# Side-chain changes in a nanobody against ribosomal protein uL23

The target was the bacterial large ribosomal subunit protein uL23: MPKAIHPYDVIEHPLVTEKGSYLLAEDKYAFRVARGANKTQIKQAVEKAFNVRVLAVNVMNVRGKQRRWGRRQVLSSDWKKAIVTLAPGDKIELFEGV

The starting nanobody, numbered sequentially, was: EVQLVESGGRLVRTGGSLRLSCAASGFTSRIVEMGWFRQAPGKEREVVAAILIKVPFSWHADFVKGRFTISRDNAKNTVYLQMNSLKPEDTAVYYCAALANFRTGGYSTSIIYWGQGTQVTVSS

The predicted pose of the binder on its target:
């Protein structure tokens, strides 16, 4: 039996821009997501969390700071960013962006 | 239809603490965010804090950071605002708000529901 997708397990937080806008483009929104999350899990989590339809998910690794010095790094680690593309007309609006 | 009922507003002294509650009822399954706004006489309503219902993320306005904490109990459909170190300038009517997303005709639509407000008065 497949495990139910809980957005808490997948989405860590939205990546908020200035003035509370989440839009990278008209239909794209960025999130910090769990490192183990795949595109299918991210799509389902965003759809459940925000009641929108996701057409595409692009994931990328974002390197943590100070990793290149080669010494023990206890500060920041790499994290996973997801950019989701919503169906035309769908939006994610939050109070900060109001 | 969503209904929001705030409670907990009262008179407190400067430096005191207070906890506000907001219970949501009705068709709550589409709520994606809840938050607290406040409005002092002669001023515009301003966001104080907000919390996502289905994602572990919350946000506090700079003017209350370190003093106020938003939290939720999803089993009760209730959000709380713990207010510490209260100042006279915190005097306002505090409103609970809920943002719901609906899909209609293949599009998502956002509706904001408001509570009736609860008065918080901080005396010198």
């Amino acid at each position: 039996m497949p495990k139910a997708i809980h957005p808490y397990d997948v989405i860590e937080h939205p990546l908020v821009t200035e003035k509370g806008s989440y839009l990278l483009a008209e239909d794209k929104y960025a999130f910090r997501v769990a490192r183990g999350a795949n595109k299918t899990q991210i799509k389902q989590a965003v759809e459940k969390a925000f009641n929108v339809r996701v057409l595409a998910v692009n994931v990328m690794n974002v390197r943590g700071k100070q990793r290149r010095w080669g010494r023990r790094q206890v500060l920041s680690s790499d994290w996973k960013k997801a950019i989701v593309t919503l169906a035309p007309g769908d939006k994610i609006e939050l109070f900060e962006g109001v | 239809e969503v209904q929001l009922v705030e409670s907990g507003g009262r008179l407190v002294r400067t430096g005191g603490s207070l906890r506000l509650s907001c219970a949501a009822s009705g068709f709550t399954s589409r709520i994606v965010e809840m938050g607290w706004f406040r409005q002092a006489p002669g001023k515009e309503r301003e966001v104080v804090a907000a919390i996502l219902i289905k994602v572990p993320f919350s946000w506090h306005a700079d003017f209350v950071k370190g003093r106020f904490t938003i939290s939720r109990d999803n089993a009760k459909n209730t959000v709380y605002l713990q207010m510490n170190s209260l100042k006279p300038e915190d005097t306002a009517v505090y409103y609970c708000a809920a943002l719901a997303n609906f899909r209609t005709g293949g599009y998502s639509t956002s509706i904001i529901y408001w509570g009736q407000g609860t008065q918080v008065t901080v005396s010198s």

Every complex here was modelled, and every outcome predicted rather than measured.

## p.Val32Trp and p.Asn101Ser

This variant was predicted to bind worse than the start. In CDR1, Trp32 still leaned on target Phe50. In CDR3, Ser101 lost asparagine's hydrogen bonds to target Phe50 and Asn51, perhaps because serine is shorter, though either change could have been responsible.

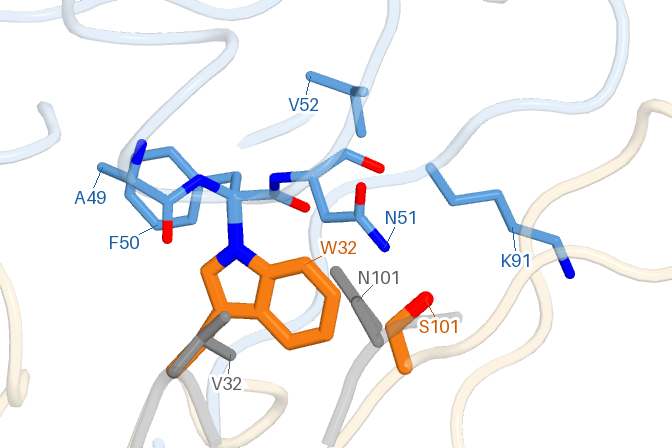
p.Val32Trp and p.Asn101Ser, with old side chains gray, new ones orange, and target residues, including Phe50 and Asn51, blue. These views use one predicted model apiece and draw its polar contacts as dashes; the text counts only contacts that most of the models share.

## p.Val55Pro and p.Phe102Ile

The pair came out far behind in the prediction, with no reliable placement on the target. Val55 in CDR2 had rested against target Ile11 and Phe50, while Phe102 in CDR3 had only grazed target Asn51. Proline restricts the backbone and may have distorted CDR2.

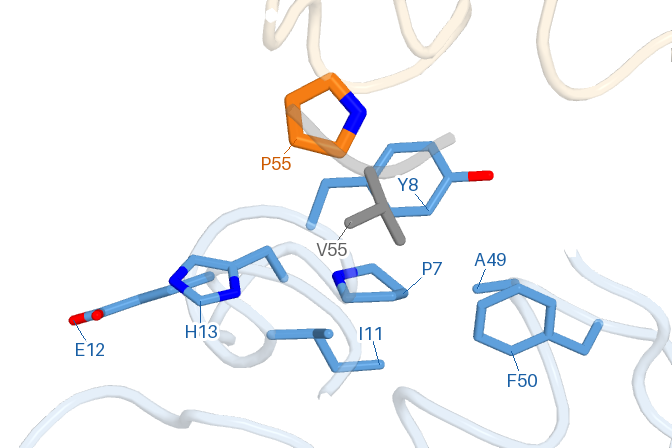
p.Val55Pro near target Ile11 and Phe50.

## p.Leu99Asp and p.Tyr107Phe

The predicted effect of these CDR3 changes was strongly negative, and the binding geometry was uncertain. Binder Leu99 had lain against target Glu93 and Phe95, and binder Tyr107 against target Pro88 and Gly89. Aspartate plausibly suffered from bringing negative charge beside a glutamate and a nonpolar ring.

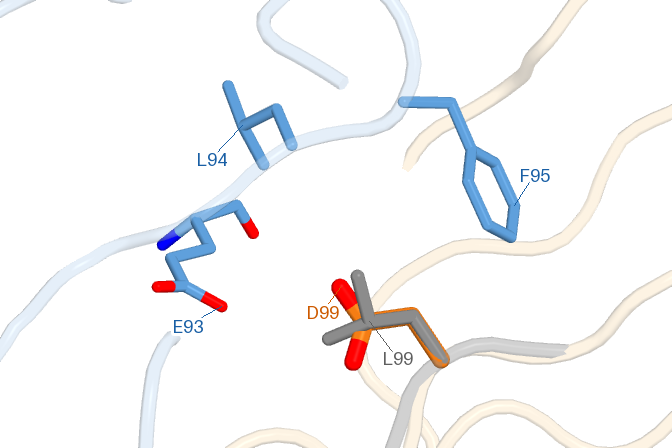
p.Leu99Asp overlaid on the earlier pose, beside target Glu93 and Phe95.

## p.Leu99Val and p.Phe102Leu

Together, these changes were predicted to be deleterious. Binder Val99 kept target Phe95 but no longer reached Glu93, suggesting that length mattered as well as hydrophobicity. Binder Leu102, like phenylalanine, only brushed target Asn51. Nearby, binder Ser108 lost its hydrogen bond to the target's Lys91 backbone.

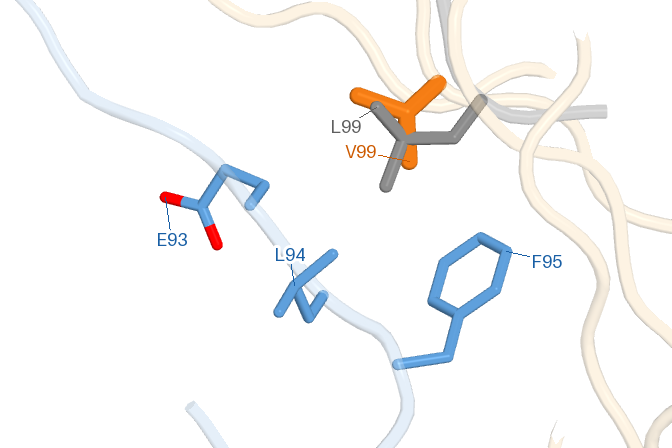
p.Leu99Val with target Glu93, Leu94 and Phe95.

## p.Glu33Lys and p.Asn101Leu

This variant was predicted to bind far worse and gave no trustworthy complex. Glu33 in CDR1 had contacted target Leu94 and Phe95, hydrogen bonding to the latter's backbone. Lysine reversed its charge, while leucine at binder position 101 removed the amide that had bonded to target Phe50. Either could have disrupted recognition of the target's backbone.

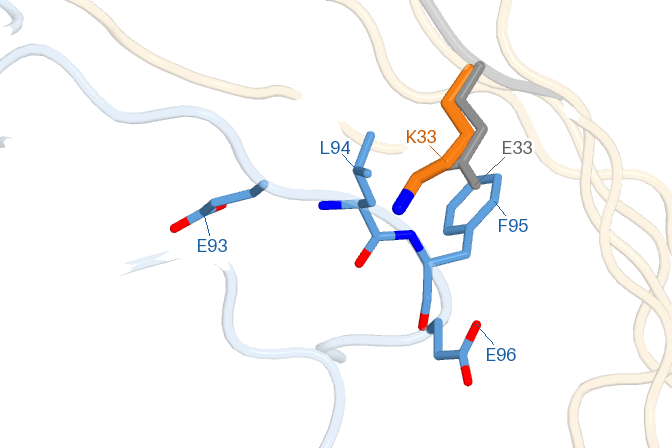
p.Glu33Lys overlaid on the earlier pose, near target Leu94 and Phe95.

## p.Gly35Trp and p.Ala97Ile

The prediction put this pair far behind, without a dependable binding position. Ala97 in CDR3 had sat against target Phe95, and Gly35 in CDR1 had just reached it. Larger side chains probably took up room that the ring needed.

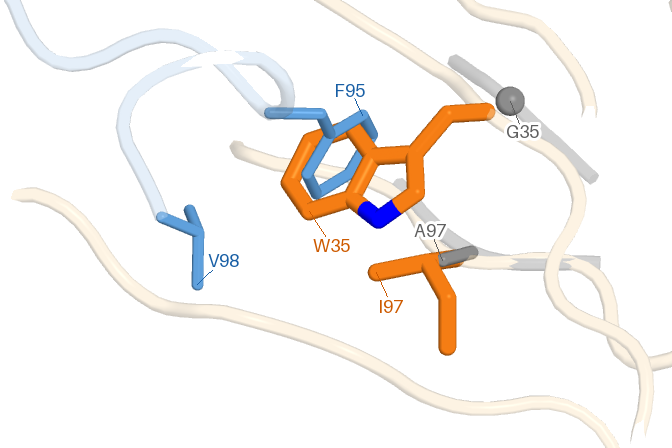
p.Gly35Trp and p.Ala97Ile overlaid on the earlier pose, with target Phe95 and Val98.

## p.Val55Tyr and p.Trp59Asn

These CDR2 changes had a negative predicted effect. Binder Tyr55 kept target Ile11, exchanged Phe50 for Tyr8 and Ala49, and hydrogen bonded to the Ala45 backbone. Binder Asn59 met target Val98, whereas tryptophan had covered Glu96. The new contacts may not have repaid the loss of tryptophan's broad surface.

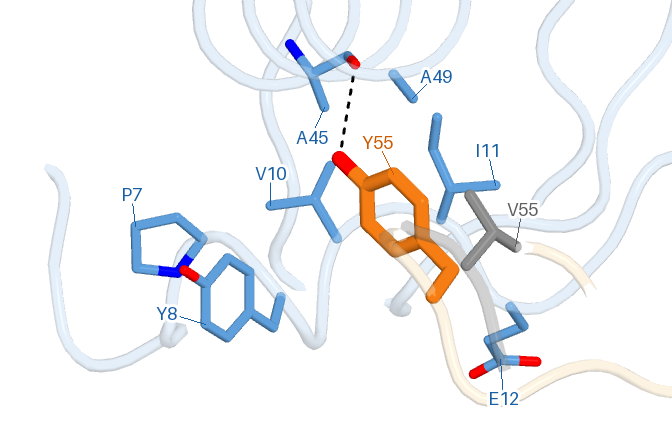
p.Val55Tyr among target Tyr8, Ile11, Ala45 and Ala49.

## p.Arg30Gln and p.Ala97Trp

The combination was predicted to be strongly deleterious and could not be placed with confidence. Arg30 in CDR1 had made only marginal contact with target Asn51. Crowding of target Phe95, where tryptophan replaced the binder's small Ala97, seemed the likelier cause.

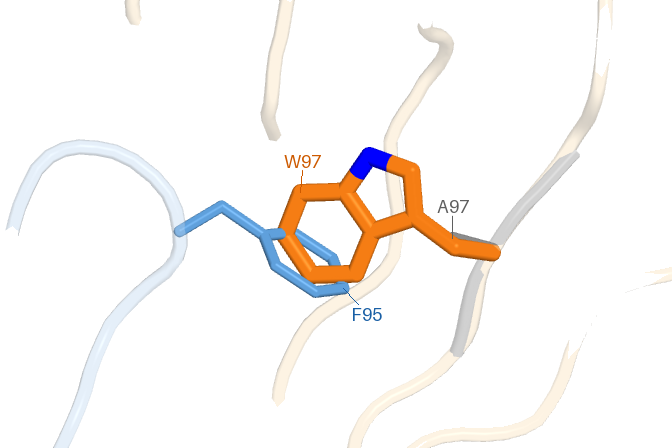
p.Ala97Trp overlaid on the earlier pose, beside target Phe95.

## p.Ser108Gly and p.Ile112Thr

This variant was predicted to bind better and became the best design so far, carrying both CDR3 changes forward. Binder Gly108 kept a backbone hydrogen bond to target Asp90 but gave up serine's packing there and its bond to Lys91. Binder Thr112 stayed against target Phe95, which binder Trp59 now also reached. The smaller threonine may have let the ring settle differently, but neither change was tested alone.

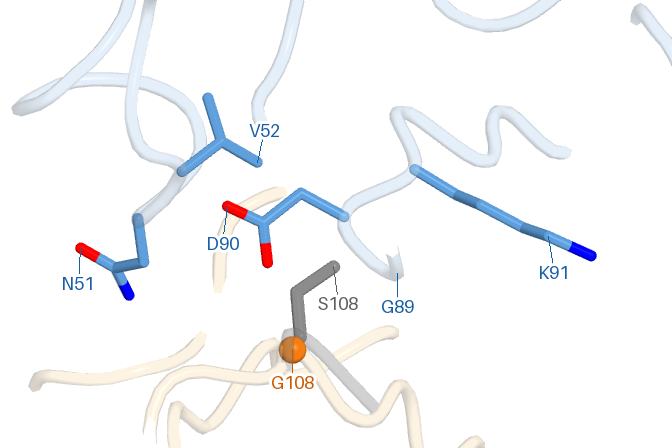
p.Ser108Gly by target Gly89, Asp90 and Lys91.

## p.Val32Ile and p.Ala97Arg

Against the best design so far, this pair came out behind in the prediction. Binder Ile32 retained target Phe50, and binder Arg97 traded target Phe95 for a salt bridge with Glu96. The binder's framework Phe37 also lost target Phe95, so the charge pair apparently failed to compensate for poorer packing.

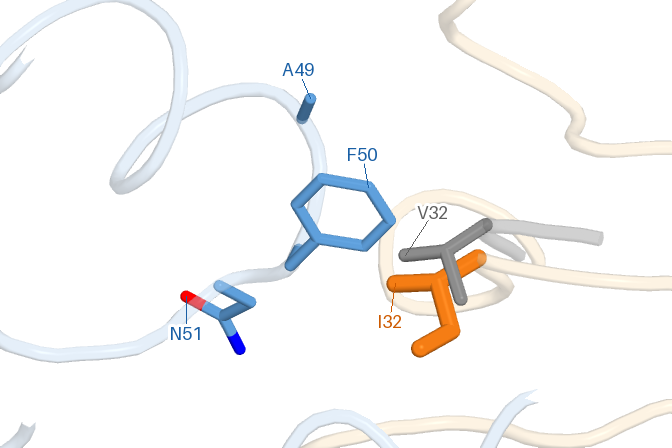
p.Val32Ile next to target Phe50.

## p.Gly35Ser and p.Gly108Leu

Replacing these glycines had a strongly negative predicted effect, and no convincing complex emerged. Binder Gly35 had bordered target Phe95, and the binder's Gly108 backbone had bonded to target Asp90. Either site may have lacked room for its new side chain.

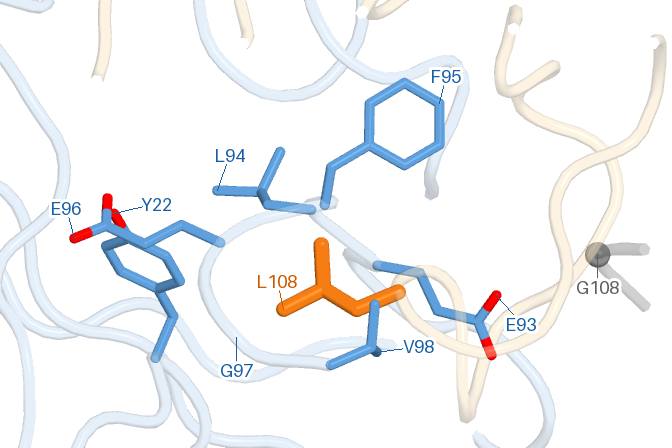
p.Gly108Leu overlaid on the earlier pose, with target Tyr22 and Glu93 through Val98.

## p.Gly35Tyr and p.Val55Ile

Much worse binding was predicted for this variant. Binder Ile55 kept valine's partners and added target Ala49. Binder Tyr35 reached target Val98, but binder Glu33 and Phe37 both let go of target Phe95, and the Glu33 hydrogen bond disappeared. Tyrosine may have displaced the target's ring.

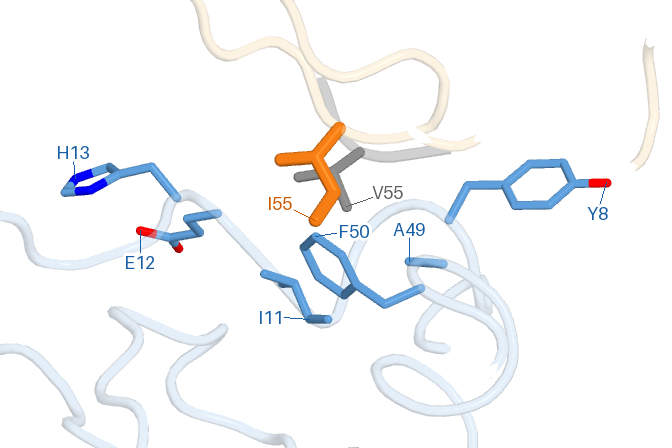
p.Val55Ile near target Ile11, Ala49 and Phe50.

## p.Pro56Ile and p.Asn101Gln

These changes were predicted to be about neutral and were not kept. Ile56 in CDR2, like proline, only skimmed the target around Tyr8. Binder Gln101 preserved the hydrogen bonds to target Phe50 and Asn51 and added bonds to the Lys91 and Glu93 backbones. A longer amide seemed tolerable, with its gains perhaps offset as binder Val55 and Trp59 lost target Phe50 and Phe95, respectively.

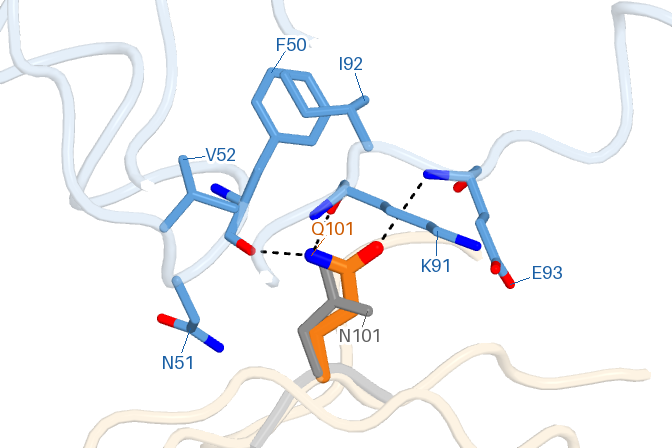
p.Asn101Gln among target Phe50, Asn51, Lys91 and Glu93.

## p.Arg30His and p.Ala97Tyr

This variant fell far behind in the prediction. Binder His30 remained at the fringe of target Asn51. Binder Tyr97 made only glancing contact with target Phe95 and Glu96, and binder Phe37 parted from that phenylalanine. Bulk at position 97 again appeared to spoil the fit.

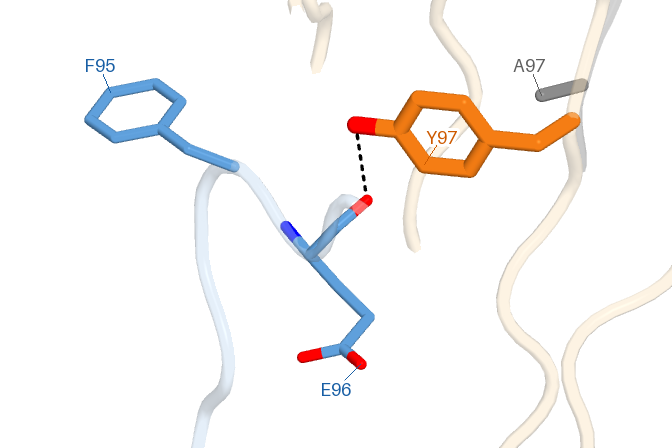
p.Ala97Tyr beside target Phe95 and Glu96.

## p.Leu52Phe and p.Phe57Met

This CDR2 pair was predicted to be strongly deleterious. Binder Phe52 kept target Phe50 and extended to Glu93 and Leu94, while binder Met57 held target Pro14 but lost His13. Farther away, binder Gly108 lost its bond to target Asp90. Adding one ring and removing another may have shifted the nanobody's seating.

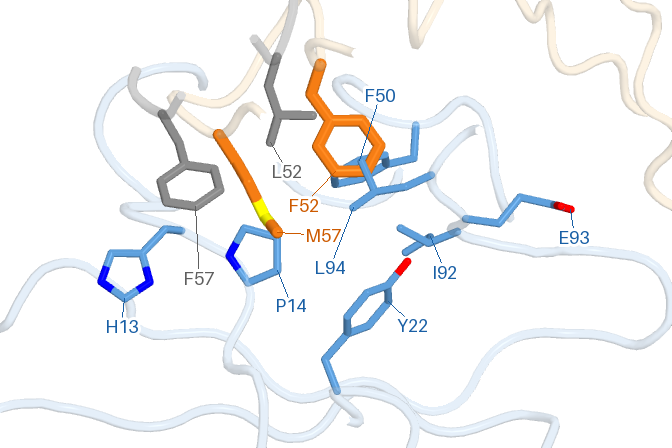
p.Leu52Phe and p.Phe57Met with target His13, Pro14, Phe50 and Leu94.

## p.Ser29Asp and p.Gly108Ser

The pair came out ahead in the prediction, and both changes entered the best design so far. The binder's restored Ser108 regained its contact with target Asp90 and its bond to the Lys91 backbone, and added a backbone-to-backbone bond with Gly89. In CDR1, Ser29 had grazed target Asn51, but Asp29 found no stable partner, so contacts did not explain any contribution it made.

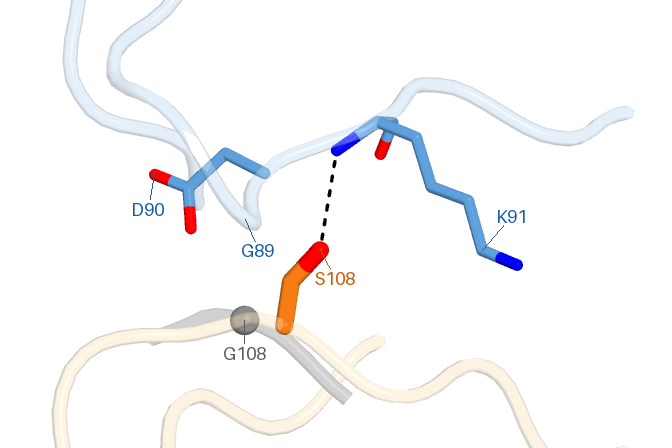
p.Gly108Ser by target Gly89, Asp90 and Lys91.

## p.Gly35Ala and p.Arg103Glu

The predicted effect was strongly negative. Arg103 in CDR3 had formed a salt bridge with target Asp90 while lying near the like-charged target Arg53. Glutamate reversed this, pairing with Arg53 and facing Asp90. Binder Ala35 pressed against target Phe95. Pairing with Asp90 may have mattered more, or even a methyl group may have crowded the ring.

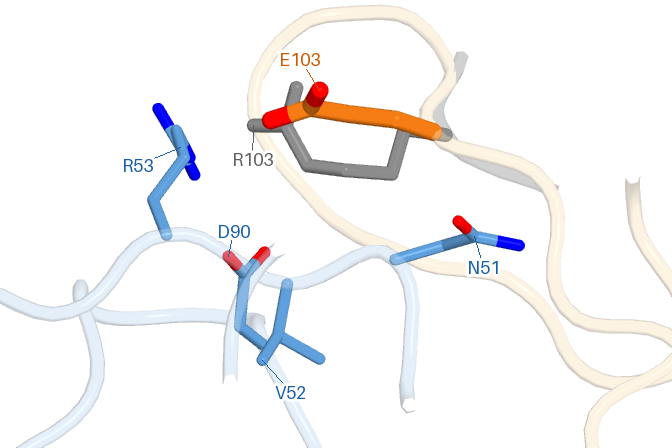
p.Arg103Glu near target Arg53 and Asp90.

## p.Asn101Asp and p.Ser110Thr

With these CDR3 changes, the nanobody was predicted to bind worse. Binder Asp101 kept its backbone bond to target Asn51 but lost the side-chain bonds to the Phe50 and Asn51 backbones, probably because aspartate lacks the amide's donor group. Binder Thr110 did not maintain serine's hydrogen bond to target Glu93.

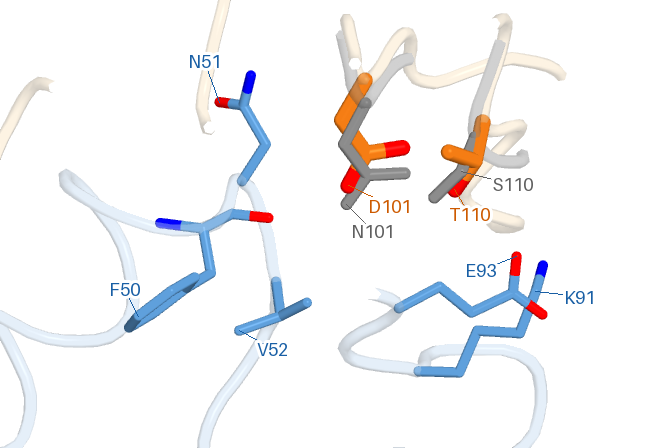
p.Asn101Asp and p.Ser110Thr with target Phe50, Asn51 and Glu93.

## The resulting design and the target's preferences

The best design overall was: EVQLVESGGRLVRTGGSLRLSCAASGFTDRIVEMGWFRQAPGKEREVVAAILIKVPFSWHADFVKGRFTISRDNAKNTVYLQMNSLKPEDTAVYYCAALANFRTGGYSTSITYWGQGTQVTVSS

It differed from the start only by p.Ser29Asp and p.Ile112Thr, and was predicted to bind far better, with moderate confidence in the modelled interface.

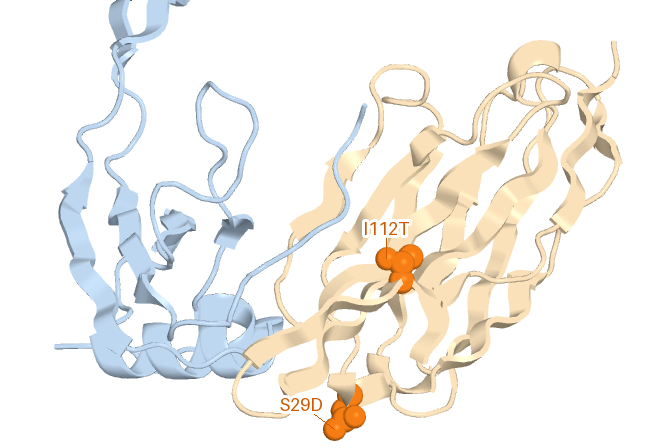
The final complex, with target pale blue, binder pale orange, and the side chains from p.Ser29Asp and p.Ile112Thr as orange spheres.

Because changes came in pairs, preferences at single positions remained inferences. The predictions favored surrounding target Phe95 with binder Glu33, Phe37, Trp59, Leu99 and Thr112, with tiny Gly35 and Ala97 leaving room. They also favored the binder's modest aliphatic Val32, Leu52 and Val55 on the target's Phe50 and Ile11 patch, and its aromatic Phe57 against target His13 and Pro14.

For the binder's polar contacts, they favored an amide at 101 for the target's Phe50 backbone, Arg103 and Ser108 by target Asp90, and Ser110 by target Glu93. They argued against enlarging binder positions 35 or 97, shortening or charging Leu99, placing proline at 55, and reversing the charge at 33 or 103.